Researcher: The target is a DUF1214 domain-containing protein, with this sequence: MRHTIEVYVDPGIRIDNGWLVDPNIGVYGDDYLRRASTAAKGLGANRPESAAYPTLFAAADDDGIPTRYRLTFAPGQAPPVDAFWSVTAYDGDGFLVPNDAEIYSVGHRIPVPPAPDGSLVLVIQHADPGPGVPAGSWLPIPDRGTFSLTLRLYAPRTEVLDGSWHPPPLVPVP

The starting design is a 73-residue minibinder: SDAISAIVRENLEHVERLARNFLEGRPGFTRAEVLFALQEAEDVIALLAPGPERDELERYVRELRERILAVPR

Here is the predicted structure of the unmutated complex.
């Protein structure tokens, strides 16, 4: 007889390979997350079919030793979008990461060249990895504290929206 | 299309909020952040079909960039 109606509570955030995915965050959501602005509002936050902004937080160092990371999109697993995608790094206070190369984002204006196997490998570390790493593959982060990555997905295809495509994990490298 | 127009609108509202706060001198709102947001707006505006709307929006972003660059700090 009794079929209890469970109140479905959307937690508002999914975690997918370490990325926080909120279907209700629009472009204004990442500004709010970065600096607690009194002017921040969720205007446009419920438009996941227009854009999505998975966000990942990580440590920039391990006991004072800067950590090096890789973010690898396997062959055929580049973000499925009809417009474009990019990855942007922010420091622990939500500001763009200052660096001598003036690199703040890769993937769109600075394209990530594929490796010979077809994968896209982002080199995410404080130090310039040197000439053996292709232009467009390095995204600088701080040398300590915390940082975040925002994966901007413009005009995401169905696979992003239904979760059958997964952003890759951020993997530390020895 | 409707999806591209929505992205453009969201980006313009974002950059306008950042620009207003920067121009008003509010702490934590930097020129670099506004210029980066302007760059992202330009990139989504470029997705619109060529025509008067795109031309108008490109001009708007260019003029806003000039205002941001003109700030003496």
């Amino acid at each position: 007889m009794r079929h209890t109606i469970e109140v479905y509570v959307d937690p508002g955030i999914r975690i997918d390979n370490g990325w926080l995915v909120d279907p209700n965050i629009g472009v204004y959501g990442d500004d709010y997350l970065r600096r607690a602005s009194t002017a921040a509002k969720g205007l446009g936050a419920n438009r996941p079919e227009s854009a999505a902004y998975p966000t990942l937080f990580a440590a920039a160092d391990d006991d004072g030793i800067p950590t090096r990371y890789r973010l690898t999109f396997a062959p055929g697993q580049a973000p499925p979008v009809d417009a474009f995608w990019s990855v942007t790094a922010y420091d622990g206070d939500g500001f763009l990461v200052p660096n001598d190369a003036e690199i703040y984002s890769v993937g769109h204006r600075i394209p990530v060249p594929p490796a010979p196997d077809g994968s896209l490998v982002l080199v995410i570390q404080h130090a310039d990895p040197g000439p053996g790493v292709p232009a467009g593959s390095w995204l600088p982060i701080p040398d300590r504290g915390t940082f975040s990555l925002t994966l901007r997905l413009y005009a995401p295809r169905t696979e992003v929206l239904d979760g059958s495509w997964h952003p890759p994990p951020l993997v530390p490298v020895p | 299309s409707d999806a591209i127009s929505a992205i453009v609108r969201e980006n313009l509202e974002h950059v306008e909020r950042l620009a207003r706060n920067f121009l008003e001198g509010r702490p934590g709102f930097t020129r670099a952040e506004v210029l980066f947001a302007l760059q992202e707006a330009e990139d989504v505006i470029a997705l619109l079909a060529p025509g008067p709307e795109r031309d108008e929006l490109e001009r708007y972003v260019r003029e806003l960039r000039e205002r941001i660059l003109a700030v003496p700090r």

Where do they meet?

Modeller: The structures and binding outcomes here are all computed predictions, not measurements. The binder's second helix makes most of the contacts, setting Phe36, Val44 and Leu47 against a largely hydrophobic surface that includes target Phe84, Leu96, Tyr104 and Tyr154. Its acidic residues pair with target Arg35, Arg109 and Arg152. The first helix lies against target Val27, Tyr28 and Ser50. Each variant is compared with its parent, the best design up to that point.

Researcher: How does tyrosine in place of His14 alter the way the binder recognises the target?

Modeller: Predicted recognition is about the same, so the parent stays. On the first helix, histidine rests against target Val27 and Tyr28, while tyrosine meets target Leu43 instead. That may be an even trade of hydrophobic contacts.

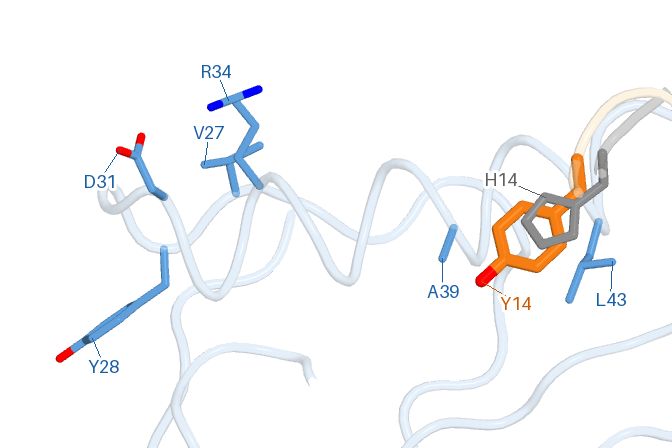
Tyrosine (orange) in place of binder His14 (gray), with target residues including Val27, Tyr28 and Leu43 in blue. Each close-up shows one of several predicted models, with close polar atoms joined by dashes; the discussion ignores those that don't recur across predictions.

Researcher: In what direction, if any, would asparagine in place of His14 move binding?

Modeller: Upward, in the prediction, and this becomes the parent. Asparagine gives up histidine's contacts and makes no lasting ones, but the binder shifts, bringing its Ala3 onto target Ser50 and its Ile7 onto target Ala51. A smaller side chain may let the helix settle better.

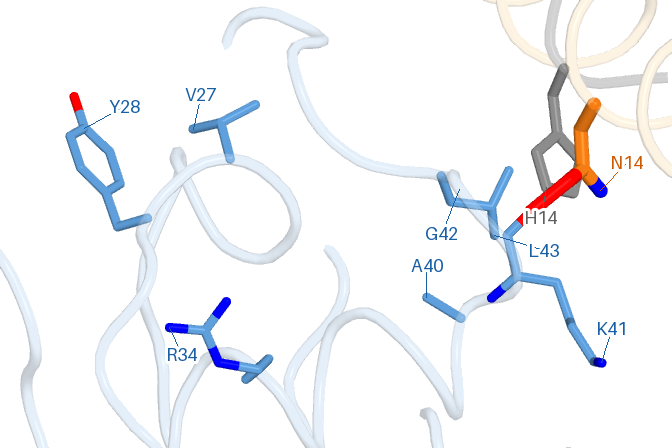
Asparagine in place of binder His14, with target Val27, Tyr28 and Leu43.

Researcher: What is the expected outcome of histidine in place of Asp43?

Modeller: Binding is likely to be greatly impaired. The aspartate, on the second helix, touches target Phe84 and His108 and forms a salt bridge with target Arg109. The variant cannot be placed reliably, so its contacts are unknown, but losing the negative charge beside that arginine is a plausible cause.

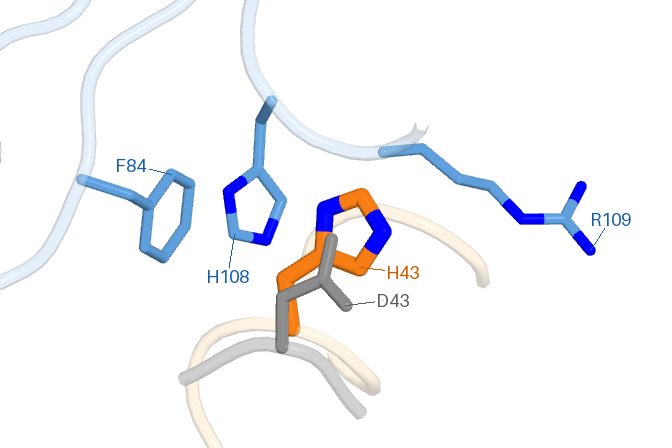
Histidine in place of binder Asp43, with target Phe84, His108 and Arg109.

Researcher: Do glycine in place of Ala6 and arginine in place of Glu33 leave binding unchanged?

Modeller: No, predicted binding goes down. Glu33 lies against target Phe95 and Leu96 and hydrogen-bonds to the latter's backbone, whereas arginine keeps only Phe95. Glycine loses alanine's faint touch on target Asn46, and the binder shifts, its Glu10 meeting target Ala45. The lost hydrogen bond or glycine's tendency to loosen helices could be responsible.

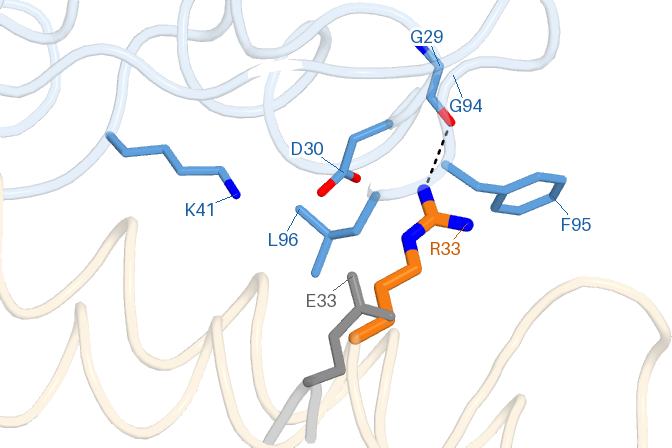
Arginine in place of binder Glu33, with target Phe95 and Leu96.

Researcher: How does recognition respond to phenylalanine in place of both Ile7 and Gln39?

Modeller: It is predicted to worsen sharply, and no dependable pose emerges. In the parent, Ile7 fits against target Ser50, Ala51 and Tyr154, and Gln39 against target Arg109. A rigid ring may be too bulky at either position, but their effects cannot be separated.

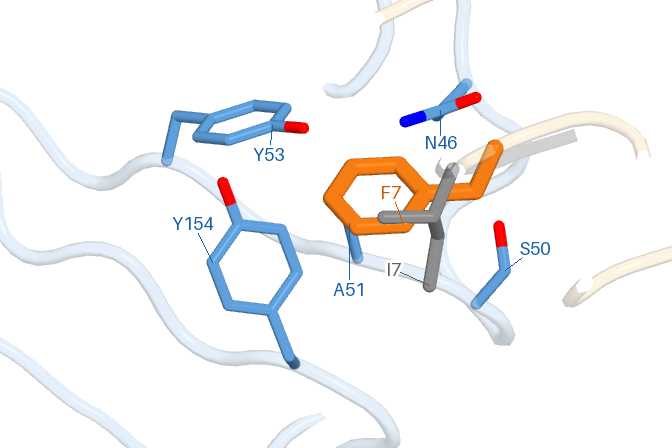
Phenylalanine in place of binder Ile7, overlaid on the parent's pose, with target Ser50, Ala51 and Tyr154.

Researcher: Which way, if any, would alanine in place of Val15 and leucine in place of Ala32 move binding?

Modeller: Upward, as modelled, and both are carried forward. Ala32 only grazes target Leu96 and Tyr104, while the longer leucine packs against both. Position 15 has no stable target contact either way, so better hydrophobic packing at 32 is the likelier explanation, though it is not isolated. Binder Ile7 also trades target Ala51 for Ala155, and binder Ala3 leaves target Ser50.

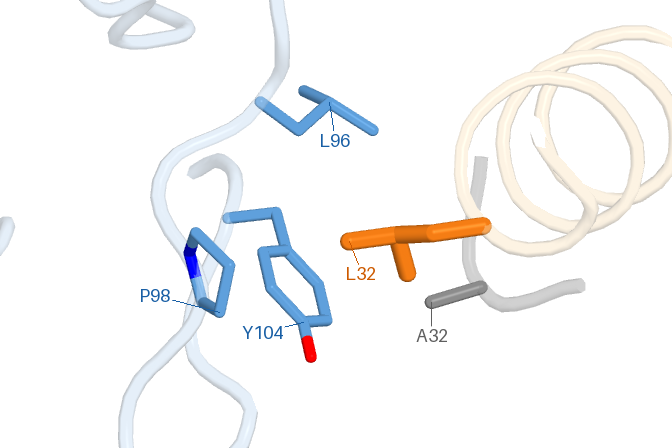
Leucine in place of binder Ala32, with target Leu96, Pro98 and Tyr104.

Researcher: What should we expect from glutamate in place of Gln39 with arginine in place of Glu56?

Modeller: Binding is likely comparable to the parent's, and neither is kept. Glutamate retains glutamine's contact with target Arg109 and adds a salt bridge. Position 56, on the third helix, does not engage the target before or after.

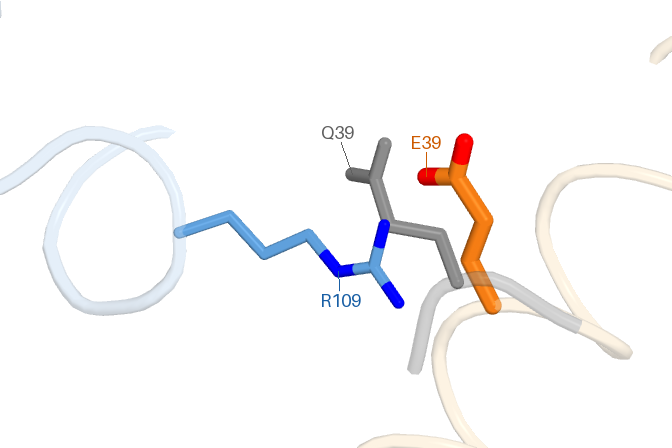
Glutamate in place of binder Gln39 in the paired variant, with target Arg109.

Researcher: Does glutamate in place of Gln39 alone leave binding unchanged?

Modeller: Yes, predicted binding is essentially unchanged, so glutamine stays. Glutamate again lies against target Arg109, this time with a backbone hydrogen bond and no salt bridge. Binder Asp43 already pairs with that arginine, so perhaps another acid adds little.

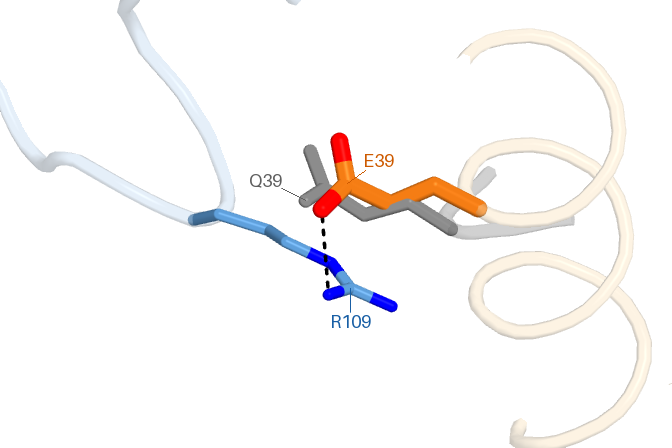
Glutamate in place of binder Gln39, with target Arg109.

Researcher: How does tryptophan in place of Asp43 affect recognition?

Modeller: Modelled recognition worsens. Tryptophan touches target Phe84, His108 and Arg109 but cannot make aspartate's salt bridge. Binder Gln39 and Glu42 also lose their hold on that arginine. A large aromatic surface seems a poor replacement for charge here.

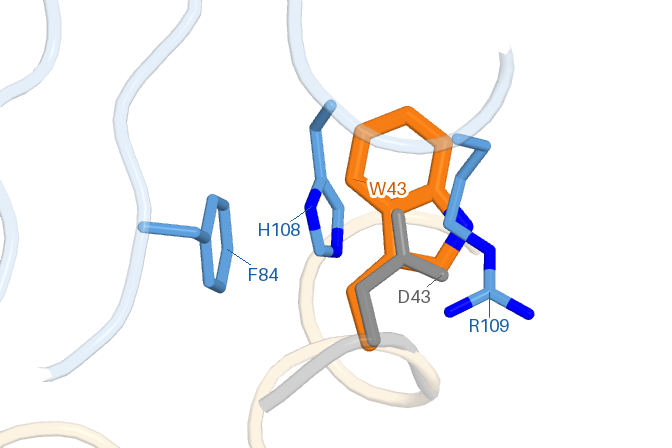
Tryptophan in place of binder Asp43, with target Phe84, His108 and Arg109.

Researcher: Where, if anywhere, would isoleucine in place of Ala3 and glutamate in place of Arg67 take binding?

Modeller: Upward, by prediction, giving a new parent. Ala3 just brushes target Glu49 and Ser50, whereas isoleucine rests on both and reaches target Ala155. Binder Glu10 gains a hydrogen bond to target Asn46, while binder Glu42 loses its salt bridge to target Arg109. Fuller packing at 3 may explain the gain, although position 67, with no steady target contact in either form, could help indirectly.

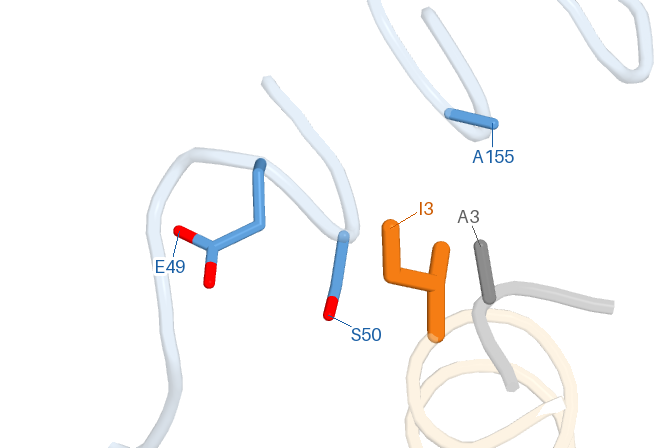
Isoleucine in place of binder Ala3, with target Glu49, Ser50 and Ala155.

Researcher: What is the expected result of aspartate in place of Asn14?

Modeller: Likely comparable binding, so asparagine stays. Unlike asparagine, aspartate contacts target Thr38, as does binder Arg17 in the shifted pose. Binder Glu10 lets go of target Asn46, however, so gains and losses may cancel.

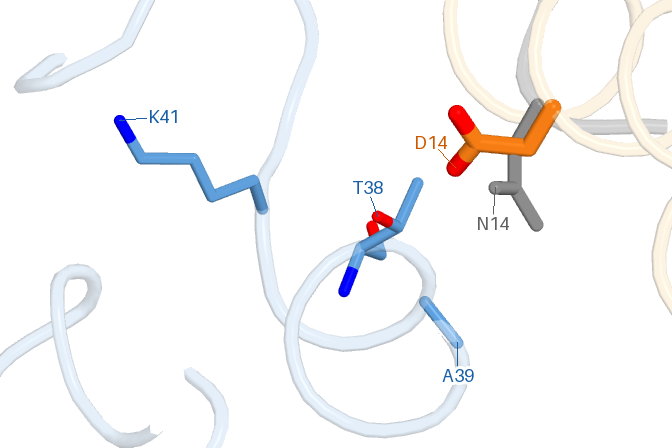
Aspartate in place of binder Asn14, with target Thr38, Ala39 and Lys41.

Researcher: Is binding unchanged with valine in place of Glu33?

Modeller: No, computed binding falls steeply. Valine loses the contacts with target Phe95 and Leu96, including the backbone hydrogen bond. The binder moves and gains contacts with target Tyr154 and Arg109, which apparently do not compensate. This single substitution suggests that position 33 needs glutamate's reach, its hydrogen-bonding tip, or both.

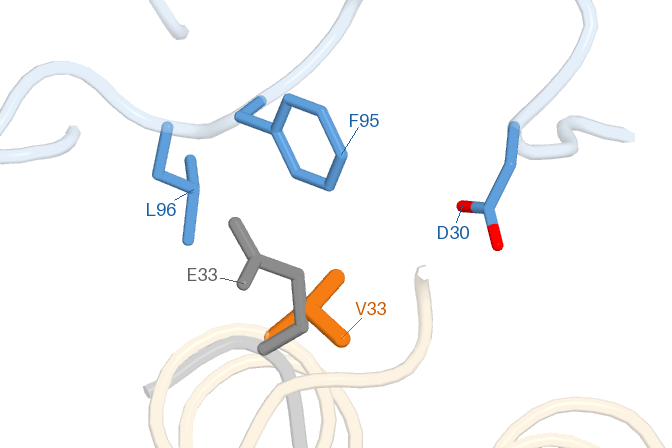
Valine in place of binder Glu33, with target Asp30, Phe95 and Leu96.

Researcher: What happens to recognition with phenylalanine in place of Ile3 and asparagine in place of Gln39?

Modeller: It worsens in the prediction. Phenylalanine keeps target Glu49 but loses Ser50 and Ala155. Asparagine keeps the contact with target Arg109 and adds a backbone hydrogen bond, and other contacts form with target Leu43 and Arg109. That points tentatively to a poorly fitting ring at 3.

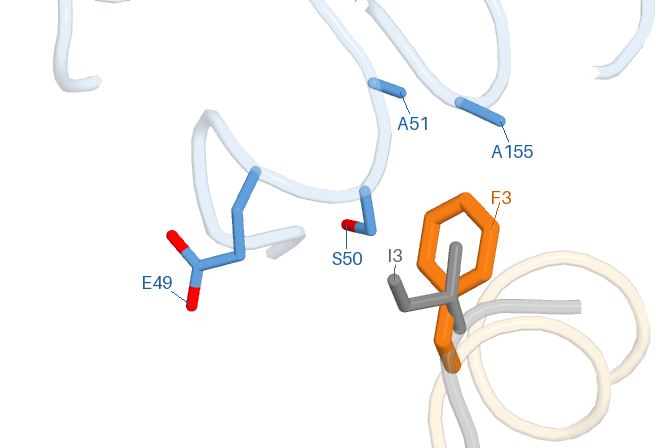
Phenylalanine in place of binder Ile3, with target Glu49, Ser50 and Ala155.

Researcher: In what direction, if any, would tyrosine in place of Ile3 and asparagine in place of Asp43 move binding?

Modeller: Far downward, as modelled, with a shifted pose. Tyrosine holds target Ser50 and Ala155 but loses Glu49. Asparagine, similar to aspartate in shape but neutral, keeps target Phe84 and His108 and loses the salt bridge to Arg109. This fits a need for charge at 43, though tyrosine may share the blame.

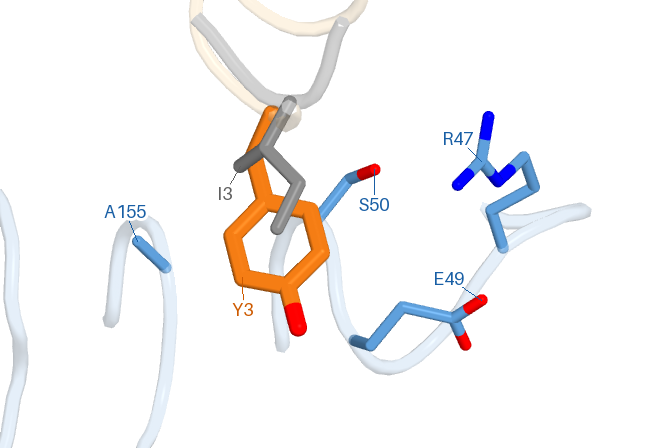
Tyrosine in place of binder Ile3, with target Glu49, Ser50 and Ala155.

Researcher: What outcome is expected for lysine in place of Ile3 with leucine in place of Phe36?

Modeller: Binding is likely to be severely impaired. Phe36 spans target Thr88, Leu96, Tyr104 and Ser105, while the smaller leucine reaches only Leu96 and Tyr104. Lysine touches target Glu49 without a salt bridge and loses Ser50 and Ala155. The pose shifts, and thinner packing at either position could be the cause.

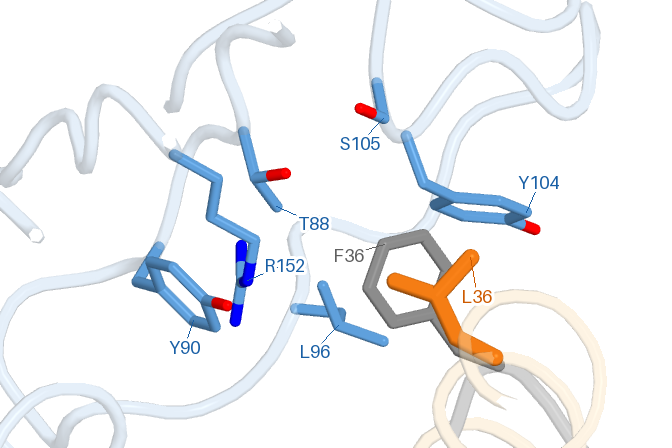
Leucine in place of binder Phe36, with target Thr88, Leu96, Tyr104 and Ser105.

Researcher: Do tyrosine in place of Asn14 and isoleucine in place of Glu33 leave binding unchanged?

Modeller: No, predicted binding drops a long way. Where asparagine has no stable partner, tyrosine meets target Leu96 and hydrogen-bonds to the target backbone at Gly94 and Leu96. Isoleucine touches target Leu96, Pro98 and Tyr104 but loses Phe95 and glutamate's hydrogen bond. As the pose changes, binder Thr30 leaves target Phe95 and binder Leu47 leaves target Ala83. Given the valine result, losing Glu33 is the likelier cause.

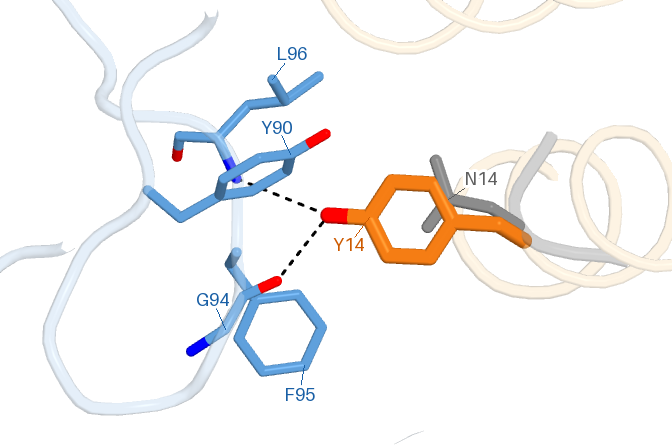
Tyrosine in place of binder Asn14, with the parent overlaid on the variant's pose and target Gly94, Phe95 and Leu96 shown.

Researcher: How does glutamine in place of Arg9 alter recognition?

Modeller: Predicted recognition is about the same, and the parent stays. Neither side chain holds a contact with the target. Binder Glu10 gains contacts with target Leu43 and Gly44, and binder Glu42 pairs with target Arg109 again. The contacts do not explain why this brings no benefit.

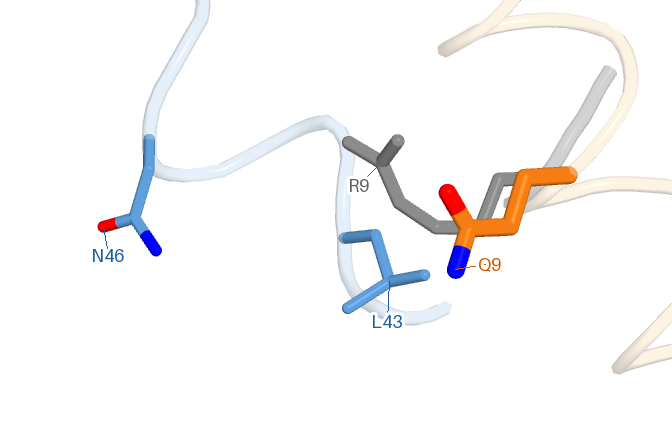
Glutamine in place of binder Arg9, with target Leu43 and Asn46.

Researcher: Which design is best overall?

Modeller: It has isoleucine in place of Ala3, asparagine in place of His14, alanine in place of Val15, leucine in place of Ala32 and glutamate in place of Arg67. Its predicted binding is far better than the starting design's, and its interface is modelled with confidence. Its sequence is: SDIISAIVRENLENAERLARNFLEGRPGFTRLEVLFALQEAEDVIALLAPGPERDELERYVRELREEILAVPR

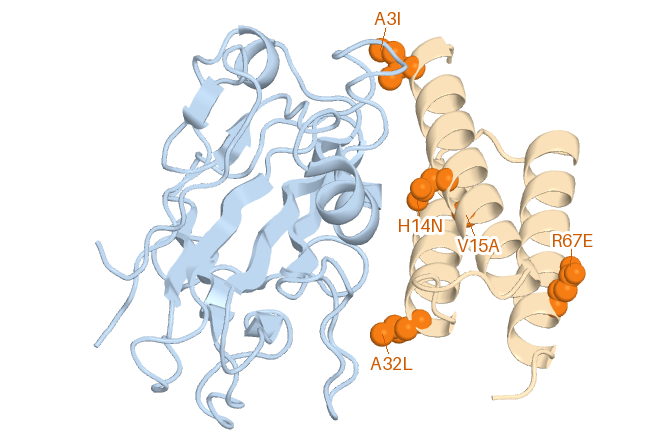
The whole final complex, with the target pale blue, the binder pale orange and the side chains that differ from the start as orange spheres.

Researcher: What does this target want from a binder?

Modeller: The predictions favour a second helix combining hydrophobic packing with well-placed acids. Binder Glu33 reaches the backbone of target Leu96, and binder Asp43 pairs with target Arg109. Every variant replacing either fares worse. Leucine at 32 and phenylalanine at 36 appear to suit target Leu96 and Tyr104, though that evidence comes from paired substitutions. Binder Glu40 pairs with target Arg152, and binder Val44 and Leu47 cover target Phe84, but no variant tests them.

On the first helix, they favour branched hydrophobic side chains, Ile3 and Ile7, against target Ser50 and Ala155, and a small polar residue at 14. Binder Glu10 and Asn11 add hydrogen bonds to target Asn46 and Tyr154, respectively.

They argue against removing the acids at 33 and 43 and, less certainly, against rings at 3 or 7, lysine at 3 and a smaller side chain at 36. An extra acid at 39 brings no predicted gain.